Antibody Fv design against thioredoxin-like protein Clot

The target is thioredoxin-like protein Clot from Arabidopsis thaliana: MTLKKVDANPSTLESSLQELKSDETSRSKINFILFLADNDPTTGQSWCPDCVRAEPVIYKTLEEFPEEVKLIRAYAGDRPTWRTPAHPWRVDSRFKLTGVPTLVRWDGDSVKGRLEDHQAHLPHLILPLLAPST

The starting Fv, numbered sequentially along each chain: VH: EVQLVQSGAEVKKPGSSVKVSCKASGYTFTYYAMHWVRQAPGQGLEWIGEIDPYDGYTNYNQKFKDRATLTVDKSTSTAYMELSSLRSEDTAVYYCARNISSMGLPQYLAIWGQGTLVTVSS VL: DIQMTQSPSSVSASVGDRVTITCKASQGIGNRLAWYQQKPGKSPKLLIYAGGTLQSGVPSRFSDSGSGTDFTLTISSLQPEDFATYFCQQALGLPVTFGGGTKVEIK

Predicted structure:
Amino acid sequence: MTLKKVDANPSTLESSLQELKSDETSRSKINFILFLADNDPTTGQSWCPDCVRAEPVIYKTLEEFPEEVKLIRAYAGDRPTWRTPAHPWRVDSRFKLTGVPTLVRWDGDSVKGRLEDHQAHLPHLILPLLAPST
Amino acid sequence: EVQLVQSGAEVKKPGSSVKVSCKASGYTFTYYAMHWVRQAPGQGLEWIGEIDPYDGYTNYNQKFKDRATLTVDKSTSTAYMELSSLRSEDTAVYYCARNISSMGLPQYLAIWGQGTLVTVSS
Amino acid sequence: DIQMTQSPSSVSASVGDRVTITCKASQGIGNRLAWYQQKPGKSPKLLIYAGGTLQSGVPSRFSDSGSGTDFTLTISSLQPEDFATYFCQQALGLPVTFGGGTKVEIK
């Protein structure tokens, strides 16, 4: 198993990104951020059907890759929180999110590739993001 | 199949109100925002507002904010648009349209109802 | 409000012609633009969104280009069923706003 997952939210994402940057023991050059909806506490399931569809495909595709892949799962909050135009990840100049799920190839400082919510469930779009970085 | 089926045409007098219904089927109603758009005869499209059926949250075009009311009935998967103090310039086809994304932003309108003609005449 | 200006207001073209329709936003909207087709007596139909994503069932002769403020819808080879009015729509902010429409007439 080569996929390493950690969870974050808007208040913890920056510290998780700093940990990736400073990790001396990691040789991984393949880092992703997956922006997701939170689970609805009344149902125990994500309030975002696109996230529910995409997550198993993303994890399977990344897990089957022969090299180490690191994944931050960035939970954007509940539906009222996410729907606000001032949401931190919507206004953040690095991400400027328009939807969840959003899958981002991360190089330690910036976005090197991304799949939007209508793309992130398609293995043929995920696989090119795993290609050696340019 | 995803469908939005609207109530039938209405003829109204100036100063009255109209309430147009939009019944959704083929998807989970509470996951997607519902938009209302109108089109006066021979003219373009004008956004009235949106409602998120998840919790009833609304955004209105400021032009209509004092006269338009968007509501939903989750038990029947039906959205409603009410427009009050009708004038002759409110004569238009009124559409409900579902957002493509469960996120409410960006607002791309993937599924449209058939439209409801509202005619306001004295 | 973000104003969307479409041109031309109408175009008359023959089957097989390449048709272009332009749309200009009053401020930068990135790639957050959609195109709709509306045939007489019918509701609008989403064609293209999110910077060139074709909606399911839309023929490949439809494409768009542009970013920021200037956008173009292209029909590479006009067909008889493409007689319709076309609208652009910005998807950056509220209120949602549409272009004034372009009526495509078959000569």

All structures and outcomes here are computed, reflecting a model's assessment of the interface rather than any measurement.

The first variant makes heavy-chain Y31H, S102A and P106I. Tyr31 and Ser102 each rest against target Pro49 and hydrogen-bond through their backbones to target Arg79, while Pro106 meets target Thr98. The modelled interface improves, and this becomes the parent. His31 trades Pro49 for target Trp47, the other contacts persist, and heavy-chain Met103 adds contact with target Ala37 and a backbone hydrogen bond to Trp82. CDR-H3 may sit better, though no single mutation can be credited.

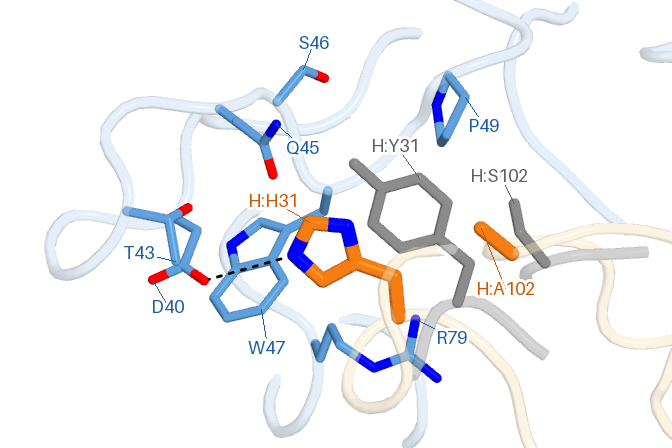
Heavy-chain S102A and Y31H near target Trp47, Pro49 and Arg79, with old side chains gray, new ones orange and target residues blue. Here and below, any dashes link polar atoms that lie close in one sampled model; the text goes by what most predictions agree on, which may be fewer bonds.

Next come heavy-chain A33I, L105P and A110G. Ala33 grazes target Arg79, Ala110 has no steady contact, and Leu105 lies against target Trp82, Arg90 and Thr98, pairing backbones with the last. The predicted loss is large, and the model cannot place the antibody reliably. Proline lacks an amide hydrogen and restricts the backbone, so it may disrupt that pairing.

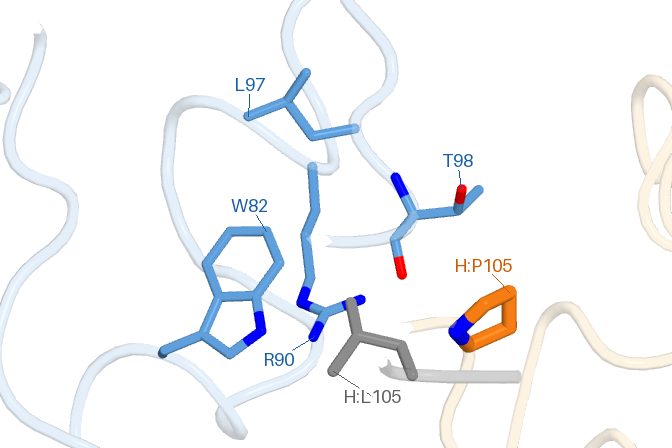
Heavy-chain L105P near target Trp82, Arg90 and Thr98.

Heavy-chain H31Y, S101L and G104S replace the histidine on target Trp47 and two small residues that skim the surface around target Asp117. The combination is computed to be favorable and is carried forward. Tyr31 spans target Trp47 and Pro49 and hydrogen-bonds to Asp40, Leu101 covers target Asp50, Asp117 and His118, and Ser104 stays peripheral. Light-chain Arg32 also gains a salt bridge to target Glu116. The larger side chains probably reach surface that was left uncovered.

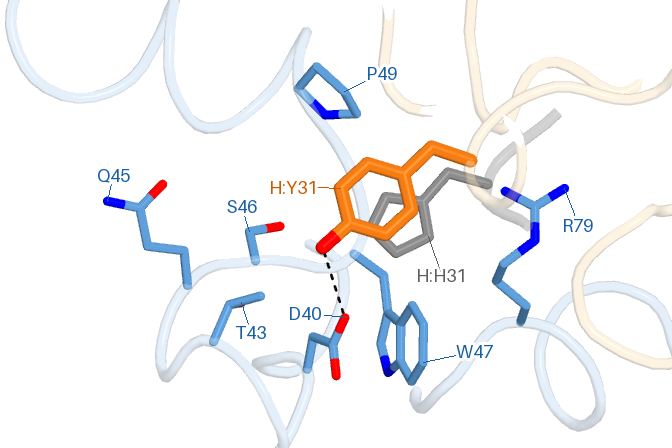
Heavy-chain H31Y near target Asp40, Trp47 and Pro49.

Heavy-chain D55Y and L105S accompany light-chain A50E. Asp55 forms a salt bridge with target Arg83, Leu105 occupies the patch around target Trp82, and Ala50 touches target His118. The modelled interface deteriorates sharply, leaving no dependable pose. Giving up a charge pair and a hydrophobic contact together is a plausible cause.

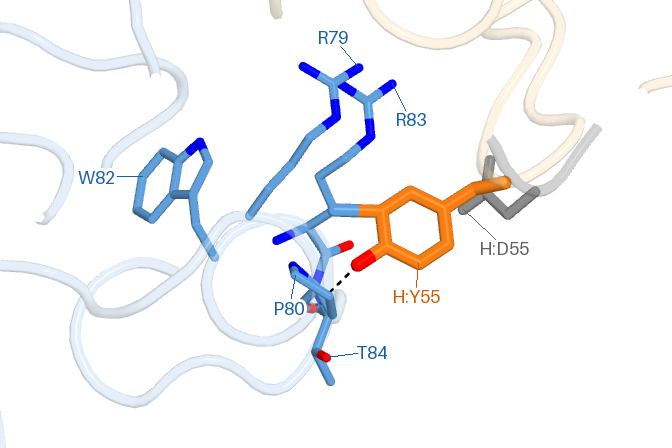
Heavy-chain D55Y, with the parent superimposed, near target Arg79, Pro80 and Arg83.

Another variant pairs heavy-chain L105S with D52F, changing the same leucine and an aspartate that bridges target Arg79 and Arg83. This is expected to hurt greatly. No clear binding mode emerges, perhaps because phenylalanine cannot balance the arginines and serine cannot replace leucine's nonpolar bulk.

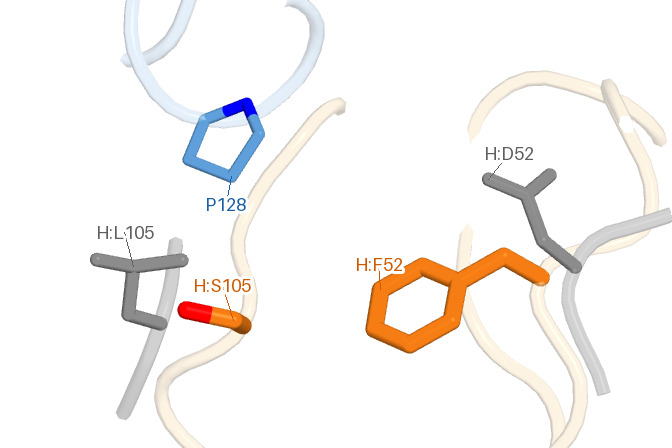
Heavy-chain L105S and D52F, with the parent superimposed and target Pro128 shown.

Heavy-chain L101G joins light-chain R32K and T53S. Leu101 contacts target Asp50, Asp117 and His118, Arg32 pairs with target Glu116, and Thr53 leans on target His118. The prediction is essentially unchanged, and the parent stays. The leucine's packing and the salt bridge disappear, while Ser53 hydrogen-bonds to His118. Either the lost contacts matter little or new ones offset them.

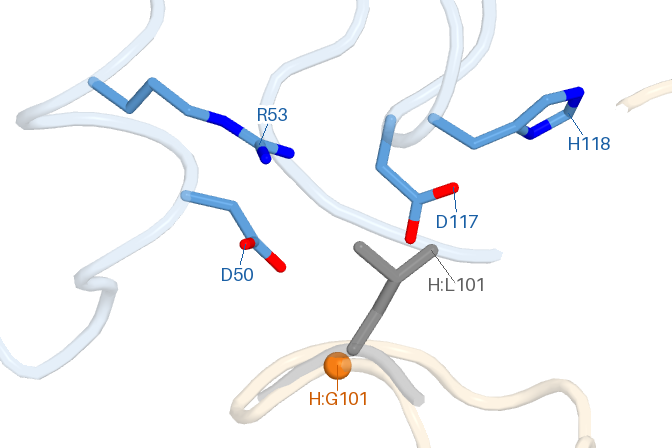
Heavy-chain L101G near target Asp50, Asp117 and His118.

Heavy-chain S104G and I106P restore two starting residues, where Ser104 brushes target Thr98, Gly99 and Asp117 and Ile106 rests on Thr98. The pair is computed to be strongly unfavorable. Pro106 still meets Thr98, but Gly104 has no steady contact, and heavy-chain Tyr31 and Tyr54 both lose target Trp47. Altered loop flexibility may shift the fit well beyond the mutated sites.

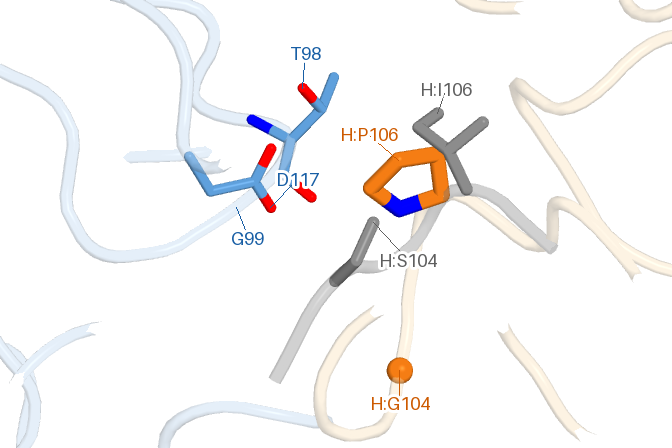
Heavy-chain I106P and S104G near target Thr98, Gly99 and Asp117.

Heavy-chain Y31D, Y54E and S104G change that lightly engaged serine and both tyrosines, which together touch target Asp40, Trp47, Pro49, Arg79 and Pro80. A large predicted loss follows, with the pose uncertain. Carboxylates probably substitute poorly for rings against tryptophan and proline, and Asp40 may repel them.

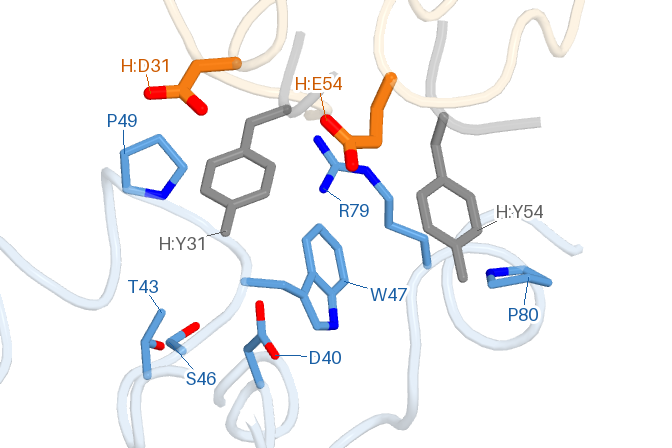
Heavy-chain Y31D and Y54E with target Asp40, Trp47 and Pro80.

Heavy-chain M103Y, S104V and I106S come next. Met103 nestles among target Ala37, Trp47, Cys48, Trp82 and Val100, while Ser104 and Ile106 lie by target Thr98. These mutations are expected to hurt badly. The antibody docks differently, with Tyr103 on target Trp47 and Arg79, Val104 on target Pro85 and Arg90, and Ser106 grazing Pro85. Tyrosine may be too bulky for the methionine's pocket.

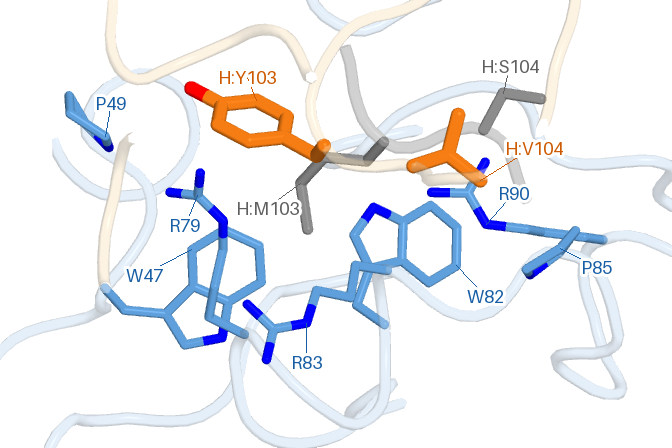
Heavy-chain M103Y and S104V, with the parent superimposed, near target Trp47, Arg79, Pro85 and Arg90.

Heavy-chain D52Y, A102N and M103V alter the bridge to target Arg79 and Arg83, the alanine against target Pro49 and Asp50, and the pocket methionine. The result is a steep predicted loss without a trustworthy pose. The missing charge could be responsible, as could a valine too short for the pocket.

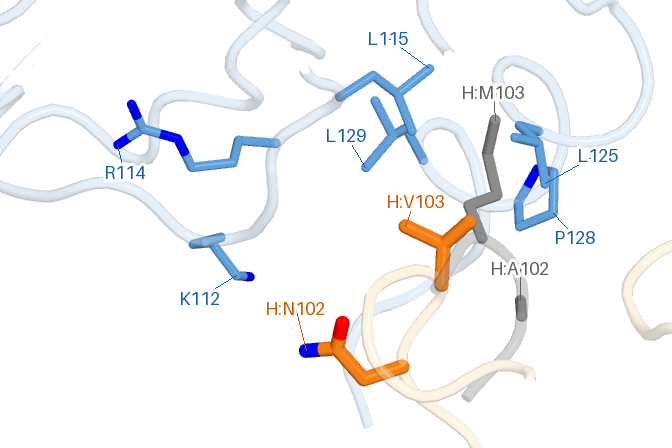
Heavy-chain M103V and A102N, with the parent superimposed and target Arg114, Leu115 and Leu125 shown.

Heavy-chain D52W, A102W and M103F put aromatic rings at those same three contact points. This is computed to be highly unfavorable, and the antibody's placement is again unresolved. Crowding may compound the loss of the salt bridges.

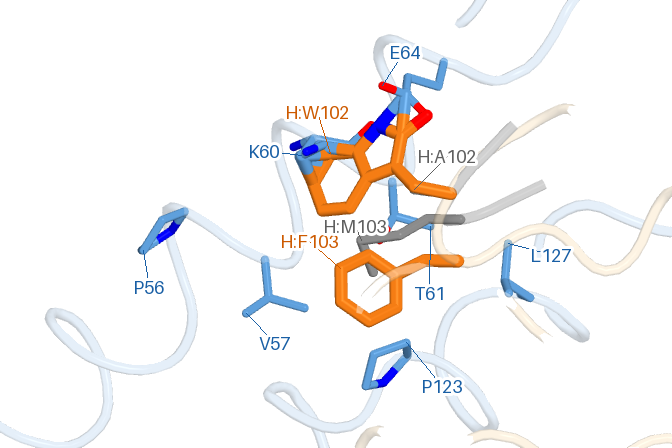
Heavy-chain M103F and A102W, with the parent superimposed and target Val57, Lys60 and Leu127 shown.

Heavy-chain A110G is now combined with light-chain T53S. Ala110 makes no lasting target contact, and Thr53 sits against target His118. The outcome is a predicted gain, and both mutations enter the parent. Gly110 still lacks steady contact and Ser53 only grazes His118, so the contacts do not explain the gain.

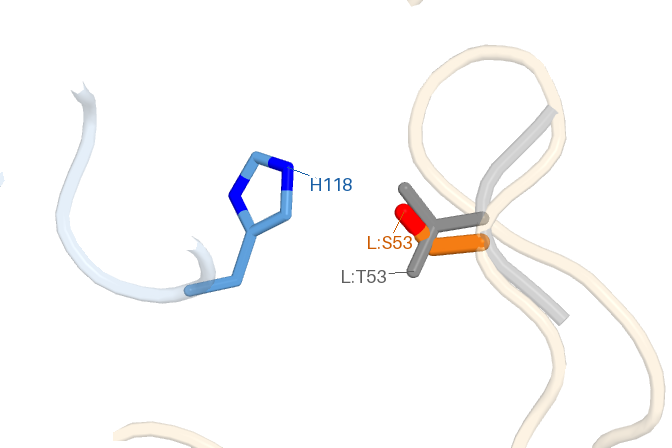
Light-chain T53S beside target His118.

Heavy-chain Y32F, M103N and S104T change a tyrosine on target Pro49, the pocket methionine and the serine near target Gly99. The modelled interface deteriorates markedly. Phe32 keeps Pro49 and Thr104 meets target Arg83, but Asn103 abandons the pocket to hydrogen-bond with the backbone of target Thr98, and heavy-chain Leu105 loses its own bond there. A polar amide is probably ill suited to the largely nonpolar pocket.

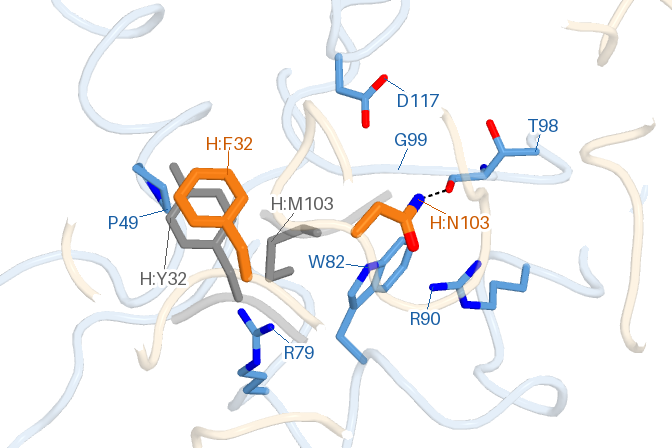
Heavy-chain M103N and Y32F near target Pro49, Trp82 and Thr98.

Heavy-chain D55L, L101H and S104N replace the aspartate paired with target Arg83, the leucine on target Asp117 and His118, and the serine skimming Asp117. The predicted loss is large. His101 and Asn104 hydrogen-bond to target Asp50 and Asp117 respectively, and Leu55 touches target Pro80 and Arg83, but heavy-chain Tyr54 and Tyr57 lose their arginine contacts. The new bonds apparently cannot make up for that packing and the salt bridge.

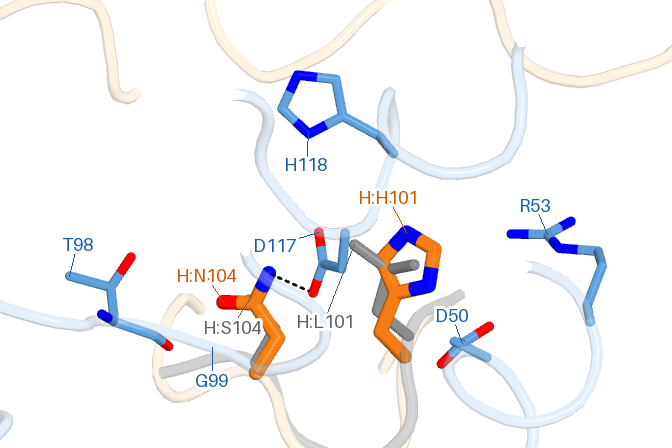
Heavy-chain L101H and S104N near target Asp50, Asp117 and His118.

Heavy-chain Y31N and L101G go with light-chain R32K. Tyr31 hydrogen-bonds to target Asp40 and Thr43 and covers Trp47 and Pro49, while Leu101 and Arg32 engage target Glu116 through His118. The set is expected to hurt. Asn31 keeps only Pro49 and the backbone bond to target Arg79, and Gly101 and Lys32 make little or no contact. Because L101G and R32K appeared in a neutral variant, Y31N is the likelier cause, although the backgrounds differ.

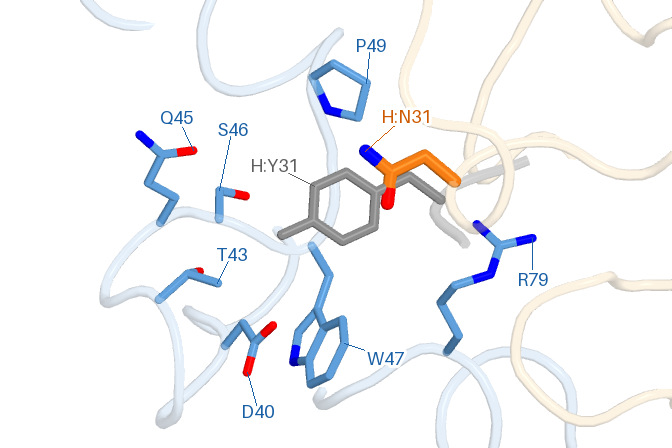
Heavy-chain Y31N near target Asp40, Thr43 and Trp47.

Heavy-chain A102K and M103L, with light-chain R32Y, change the alanine on target Pro49, the pocket methionine and the partner of target Glu116. The variant is computed to be very unfavorable and has no reliable pose. Lysine may crowd a tight site, and branched leucine may fit the pocket less well than flexible methionine.

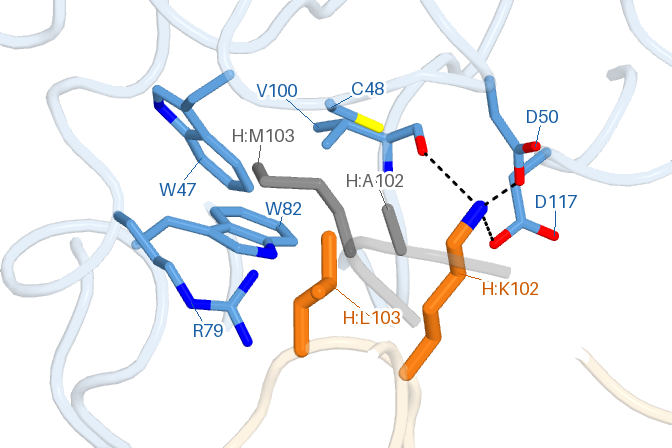
Heavy-chain M103L and A102K with target Trp47, Asp50 and Trp82.

The best design carries heavy-chain S101L, S102A, G104S, P106I and A110G with light-chain T53S, a large predicted gain over the start: VH: EVQLVQSGAEVKKPGSSVKVSCKASGYTFTYYAMHWVRQAPGQGLEWIGEIDPYDGYTNYNQKFKDRATLTVDKSTSTAYMELSSLRSEDTAVYYCARNILAMSLIQYLGIWGQGTLVTVSS VL: DIQMTQSPSSVSASVGDRVTITCKASQGIGNRLAWYQQKPGKSPKLLIYAGGSLQSGVPSRFSDSGSGTDFTLTISSLQPEDFATYFCQQALGLPVTFGGGTKVEIK

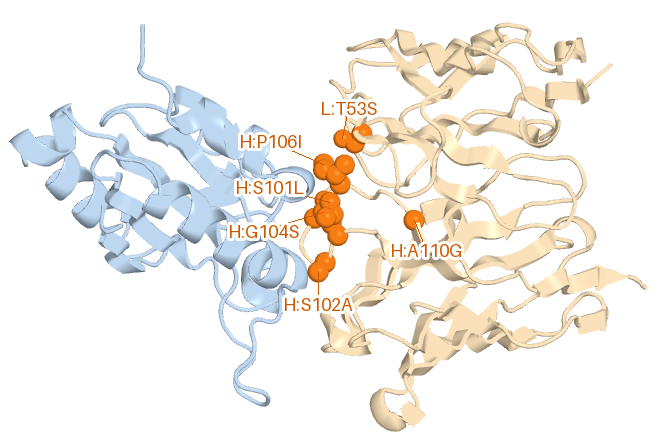
The final complex, with the target pale blue, the binder pale orange and side chains that differ from the start as orange spheres.

The predictions favor a hydrophobic CDR-H3 core, with heavy-chain Met103 in the pocket around target Trp47, Trp82 and Val100, and heavy-chain Leu105 and Ile106 against target Thr98. Around it, they favor small residues at heavy-chain Ala102 and Ser104, acids at heavy-chain Asp52 and Asp55 facing the target's Arg79 and Arg83 patch, and rings at heavy-chain Tyr31 and Tyr54 over target Pro49 and Pro80. Heavy-chain Leu101 and light-chain Arg32 look more negotiable. Since every variant changes several residues, these preferences are inferences. The predictions argue against replacing the methionine, removing either acid, making those tyrosines acidic, putting bulk at heavy-chain 102, or placing proline at heavy-chain 105 or 106.